Side-chain changes in a minibinder for DEBR0S1_16380g1_1

The target is DEBR0S1_16380g1_1 from Brettanomyces.

Target sequence: MSGRQDLQTQYNTYQQQIQDLSEKLVQIDSDLHEHEVVVATLRNLPENRRCWRMVDSCLVEMSCKDAVAALSSAITGMKKSTKRMSDEVGKKREEFTQWKQKNNVRIVRAE

Starting binder: SEVEEVLQLISRLEKIVKDPAVKRKLARLRILAKFLAPPDGDDDEDAKKELREIRRSLEEIKRQAQQ

Backbone model:
């Protein structure tokens, strides 16, 4: 069993990990929203309008219809990543709750 | 390339801009640049027009950030 200082370190680590994951989730969710705005913009363009996609510093030409499909696929992937990250946050919070109970942790702020 | 220059400018502005609404606009312009900006030397006037609009928006953001 770790000493008191080890428990405090573990407590701070849980807090930091949950905070980091939560901040990443907020950022991905904002990025997802901006992708959705862009898809809506592209849908207002003619389907045969020329579009491009940057792949490894090379531009690959495609139709606007295909660009919409590519962006929609990226949005679907981002939604899946958001769900996985949301689940991970939940698991980490549950781990933290169980860790606190198992170690009978009482955290007293210095002030 | 011009597209890469635009993307680099967006990255620099993201580092200095603090307003969340402007940061979201920068993220949107990055996505648009990746799909609407033509390669250097392409004659597509509609695509060139879209790139000019993106650059205009970035220059306005840059000007406001330098105040």
């Amino acid at each position: 069993m770790s000493g008191r200082q080890d428990l405090q370190t573990q407590y701070n680590t849980y807090q930091q990990q949950i905070q980091d994951l939560s901040e990443k989730l907020v950022q991905i969710d904002s990025d997802l929203h901006e992708h959705e705005v862009v898809v809506a913009t592209l849908r207002n363009l003619p389907e045969n309008r020329r579009c491009w996609r940057m792949v490894d510093s090379c531009l690959v030409e495609m139709s606007c219809k295909d660009a919409v499909a590519a962006l929609s696929s990226a949005i679907t992937g981002m939604k899946k990543s958001t769900k996985r990250m949301s689940d991970e946050v939940g698991k980490k919070r549950e781990e933290f709750t169980q860790w606190k109970q198992k170690n009978n942790v009482r955290i007293v702020r210095a002030e | 390339s011009e597209v890469e220059e635009v993307l680099q400018l967006i990255s620099r502005l993201e580092k200095i801009v603090k307003d969340p609404a402007v940061k979201r606009k920068l993220a949107r312009l990055r996505i648009l640049a990746k799909f609407l900006a033509p390669p250097d030397g392409d004659d597509d006037e509609d695509a060139k027009k879209e790139l000019r609009e993106i650059r205009r928006s970035l220059e306005e953001i840059k000007r406001q950030a330098q105040q």

All structures and effects here come from computation, and none was measured in an experiment.

Step 1. I31L changes a residue in the binder's second helix that rests against the target's E34, H35 and V38. Predicted stability is essentially unchanged, and the starting design remains the incumbent. Leucine keeps H35 and V38 but gives up E34, against which the binder's R28 now settles, perhaps compensating.

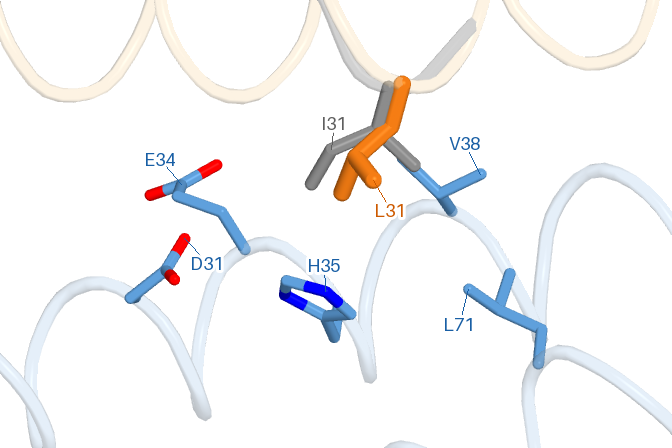
I31L beside target D31, E34, H35, V38 and L71, with the old side chain gray, the new one orange and target residues blue. Throughout, dashed lines are the polar contacts of just the one model drawn; the discussion ignores those that don't recur across predictions.

Step 2. V3L+R28W+K34E spans the first two helices. V3 contacts target M54, R28 lies against target V37 and forms a salt bridge with target E34, and K34 grazes target W52, R53 and M54. The combination is predicted to destabilize the complex and is dropped. The model cannot place this binder reliably. Losing the salt bridge may contribute, but the changes cannot be separated.

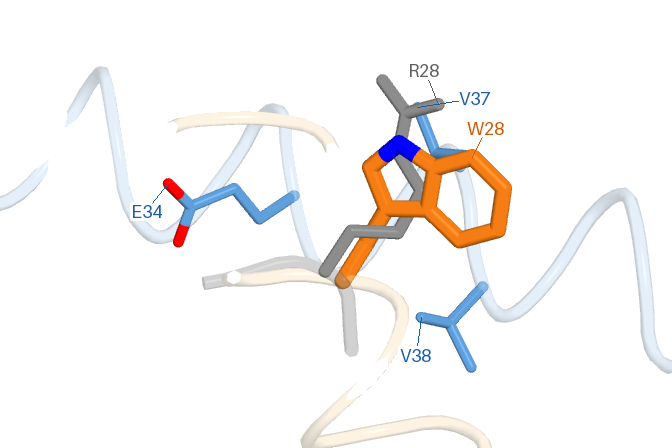
R28W with target E34, V37 and V38.

Step 3. E50M alters a third-helix glutamate that only brushes target R49. Strong destabilization is predicted, with no dependable binding geometry. So faint a contact does not explain this, though the negative charge may matter near the target's arginines.

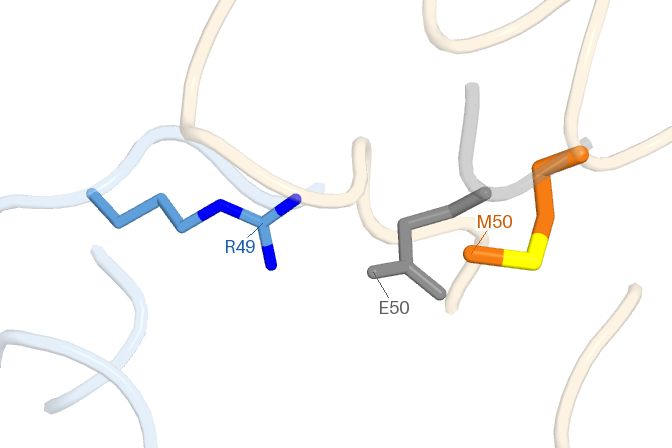
E50M with target R49.

Step 4. F35E replaces a second-helix ring that leans on target A67 and L71, at a position whose backbone hydrogen-bonds to that of target W52. The change is predicted to destabilize the complex severely. The binder's placement becomes uncertain, probably because a charge is costly to bury in such nonpolar surroundings.

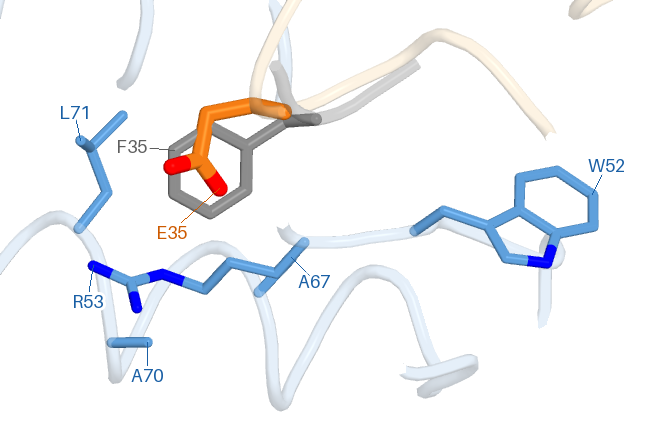
F35E with target W52, R53, A67, A70 and L71.

Step 5. I31T revisits the isoleucine lying against target E34, H35 and V38. The prediction is a large destabilization, and no trustworthy arrangement emerges. Threonine branches like isoleucine but is shorter and polar, so it likely covers this patch poorly.

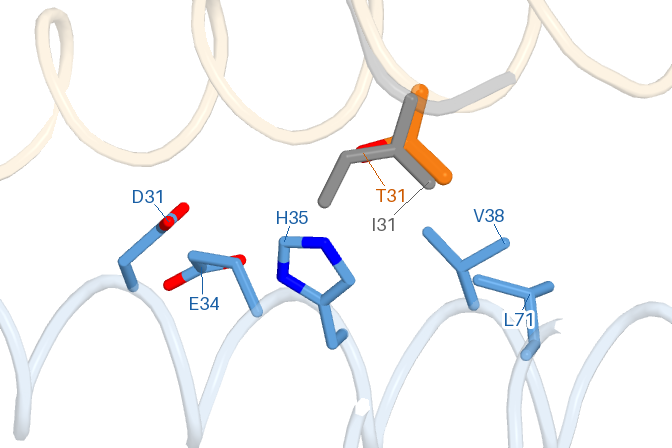
I31T laid onto the earlier design's pose, with target D31, E34, H35, V38 and L71.

Step 6. E4Q+L7M+F35T changes two first-helix residues along with the ring beside target A67 and L71. E4 skims target M54 and S57, while L7 skims only M54. Together they are predicted to stabilize the complex, and this design becomes the incumbent. T35 keeps the backbone bond to W52 and nestles against target L42 and C51. Q4 still grazes S57, M7 has no lasting contact, and the binder's V3 leaves M54. A small, uncharged residue evidently can fit at 35, though no single change can claim the gain.

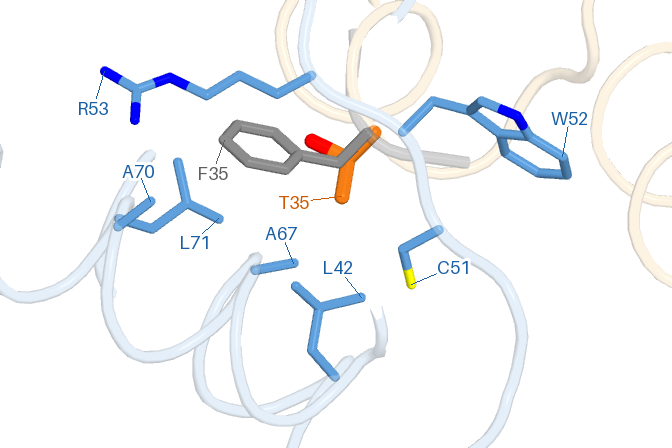
F35T with target L42, C51, W52, R53, A67, A70 and L71.

Step 7. I31L is tried on the new incumbent, where I31 reaches target L71 as well as E34, H35 and V38. This time it is predicted to destabilize the complex. Leucine holds only H35 and V38, and a new contact between binder D44 and target W52 apparently cannot compensate. With the F35 ring gone, isoleucine's reach to L71 may matter more.

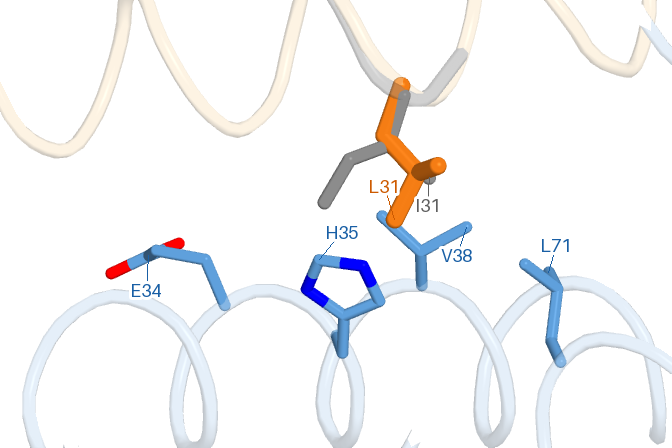
I31L with target E34, H35, V38 and L71.

Step 8. I31V trims one carbon from the side chain touching target E34, H35, V38 and L71. The modelled complex is greatly destabilized and its geometry left in doubt. Valine is nonpolar, so its resemblance to the threonine result suggests that length matters here.

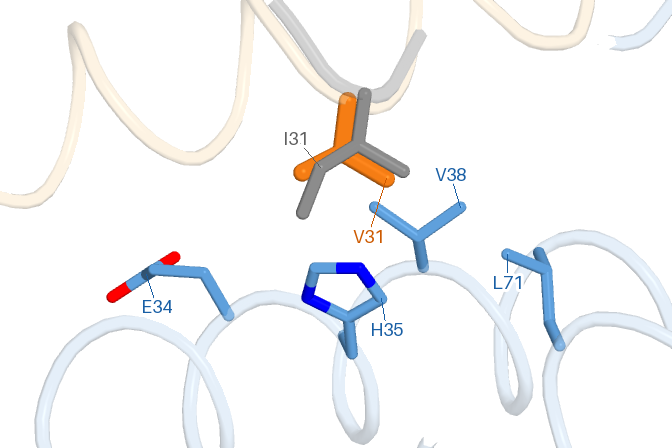
I31V with target E34, H35, V38 and L71.

Step 9. Q4V+I31Q+L32F changes the glutamine near target S57, that same isoleucine, and the neighboring leucine, which sits on target V38. The trio is predicted to destabilize the complex heavily, and it yields no reliable placement. A polar residue at 31 is a plausible cause given the earlier steps, but a ring at 32 could also crowd V38.

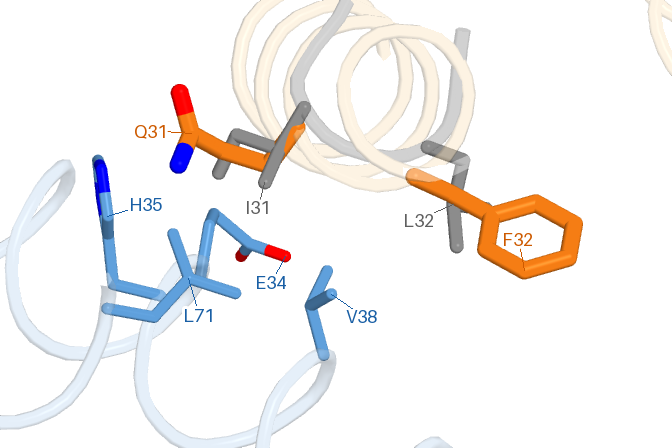
I31Q+L32F laid onto the earlier design's pose, with target E34, H35, V38 and L71.

Step 10. D46G removes a side chain early in the third helix, where the binder's backbone hydrogen-bonds to target R49. A steep loss of stability is predicted. Glycine makes only glancing contact with R49, and the bond is gone. Its flexibility may loosen the backbone, and a favorable negative charge disappears too.

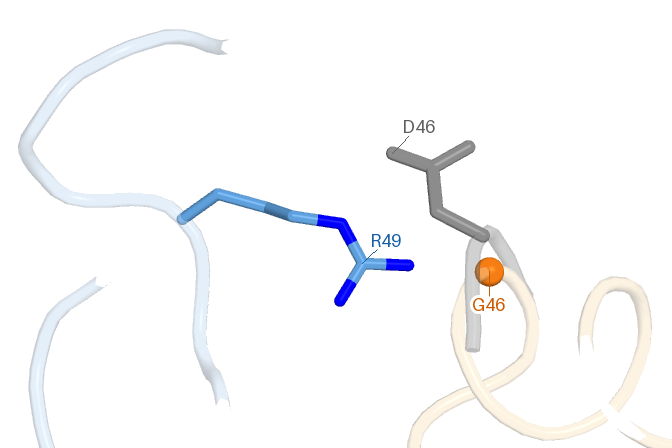
D46G with target R49.

Step 11. R28Q swaps the second-helix arginine that lies along target E34 and V37 and pairs with the charge of E34. On its own, this change is predicted to destabilize the complex sharply. The model no longer settles on a binding mode. Glutamine is shorter and neutral, which points to the salt bridge as an anchor.

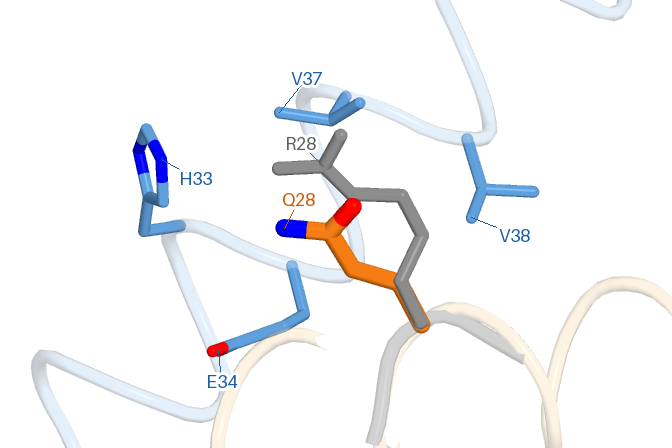
R28Q with target H33, E34, V37 and V38.

Step 12. D42E lengthens an acidic residue in the loop between the second and third helices, where it forms a salt bridge with target R50. The complex is predicted to be destabilized. Yet glutamate keeps the bridge and adds close contact with R50 and W52, so the contacts do not explain the loss. The longer chain may cost more to hold still.

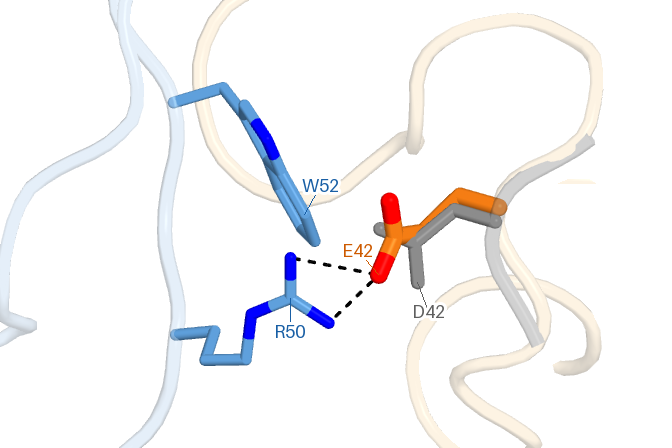
D42E with target R50 and W52.

Step 13. K34Q neutralizes a second-helix lysine that now rests on target M54. It is predicted to stabilize the complex and joins the incumbent. Glutamine touches the same methionine, so no new contact accounts for the gain. Removing a positive charge near target R53 may help.

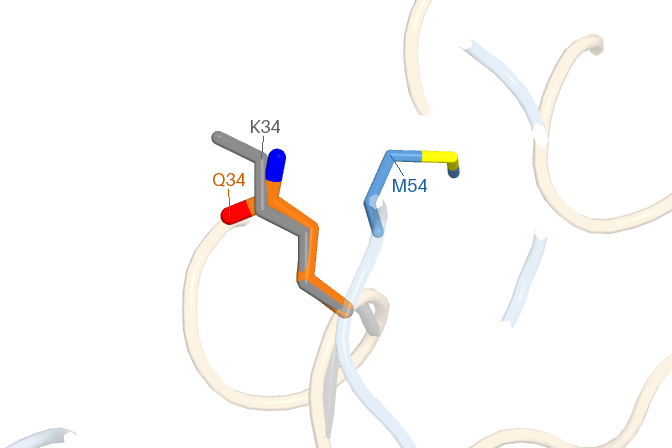
K34Q with target M54.

Step 14. I31L returns with Q34 in place and I31 still touching target E34, H35, V38 and L71. Destabilization is again the prediction. Leucine misses E34 and L71, and the binder's Q4 loses a hydrogen bond it had been making to the backbone of target S57. Isoleucine's shape seems to span this patch better.

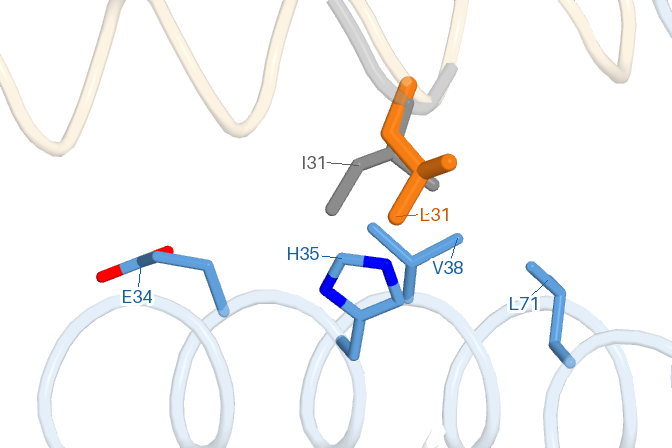
I31L with target E34, H35, V38 and L71.

Step 15. L36I+A37R+P39S alters the end of the second helix and the following loop. L36 meets target L42, while A37 lightly touches target W52 and L59 and P39 sits firmly against both. These changes are predicted to destabilize the complex substantially, leaving the binder's position unresolved. Added bulk and charge at 37 or a floppier loop without proline could be responsible, but neither is tested alone.

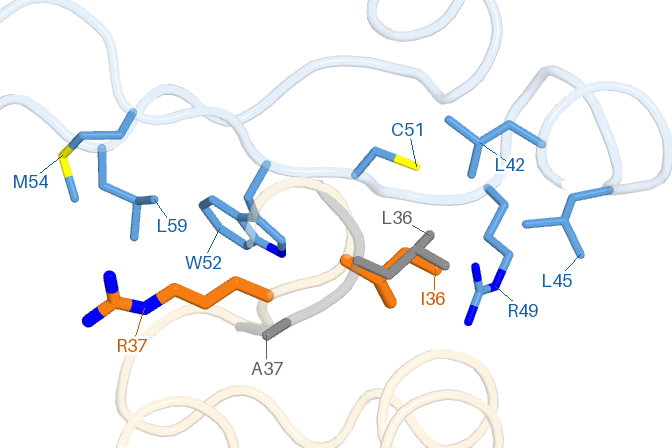
L36I+A37R with target L42, L45, R49, C51, W52, M54 and L59.

Step 16. D42S replaces the loop aspartate paired with target R50. The calculation has it destabilizing the complex. Serine keeps no consistent contact with the target. Taken with D42E, this suggests the position needs both a negative charge and a short side chain.

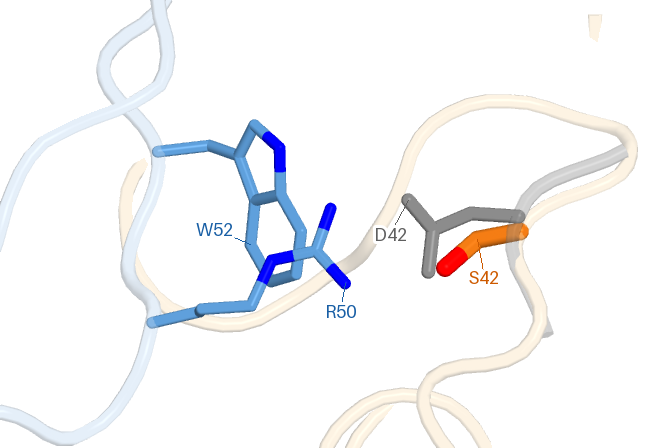
D42S with target R50 and W52.

Step 17. A27I enlarges a second-helix alanine that scarcely reaches target D31 and E34. Strong stabilization is predicted, and the variant becomes the incumbent. Isoleucine lies against target S30, D31 and E34. Although these are polar residues, their carbon atoms offer a surface to cover, and the larger side chain probably fills a gap one turn from the binder's I31.

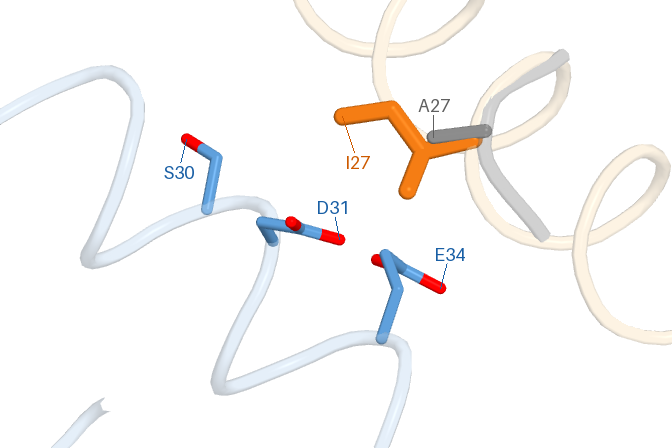
A27I with target S30, D31 and E34.

Step 18. D44N converts the loop's other salt-bridge partner for target R50 into an amide. This is predicted to destabilize the complex markedly, so the incumbent stays. Asparagine loses the bridge and only grazes R50. Since its size is nearly the same, the missing charge is the likely reason.

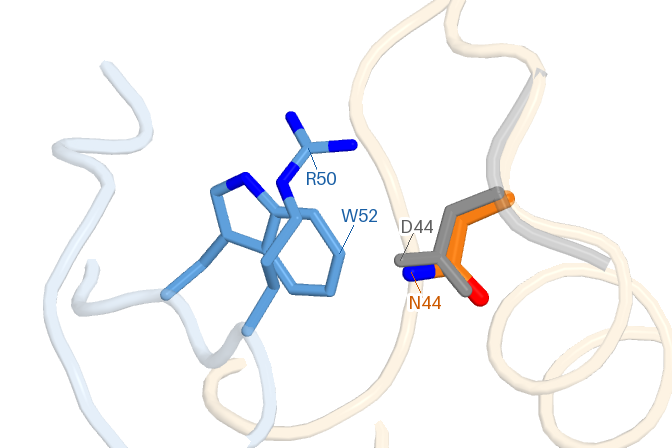
D44N with target R50 and W52.

The best design overall comes from step 17 and carries E4Q+L7M+A27I+K34Q+F35T. Its interface is modelled with confidence, and its complex is predicted to be far more stable than the starting one.

Final binder: SEVQEVMQLISRLEKIVKDPAVKRKLIRLRILAQTLAPPDGDDDEDAKKELREIRRSLEEIKRQAQQ

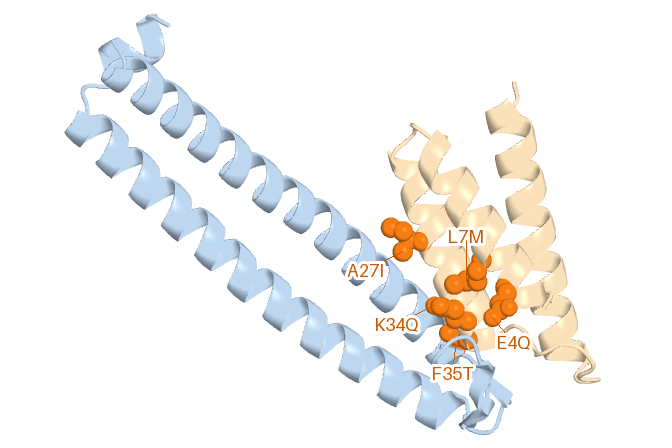
The whole final complex, with the target pale blue, the binder pale orange and side chains that differ from the start as orange spheres.

Against the target's helix from S30 to V38, the predictions favor isoleucine at binder positions 27 and 31 and arginine at 28 to pair with target E34. Binder R24 also touches E34, and the leucines at 32 and 36 cover target V38 and L42. Along the target's strand, they favor neutral glutamine at 34 against M54 and an uncharged residue at 35, whose backbone bonds to W52. Binder P38, P39 and A47 surround that tryptophan, and V3 meets target L59.

Near the target's R49 and R50, the predictions favor an acidic binder surface, with aspartates at 42, 44 and 46 and glutamate at 50. They argue against removing these charges or the one at 28, lengthening D42, placing an acid at 35, or making residue 31 shorter or polar. Even leucine there is at best neutral.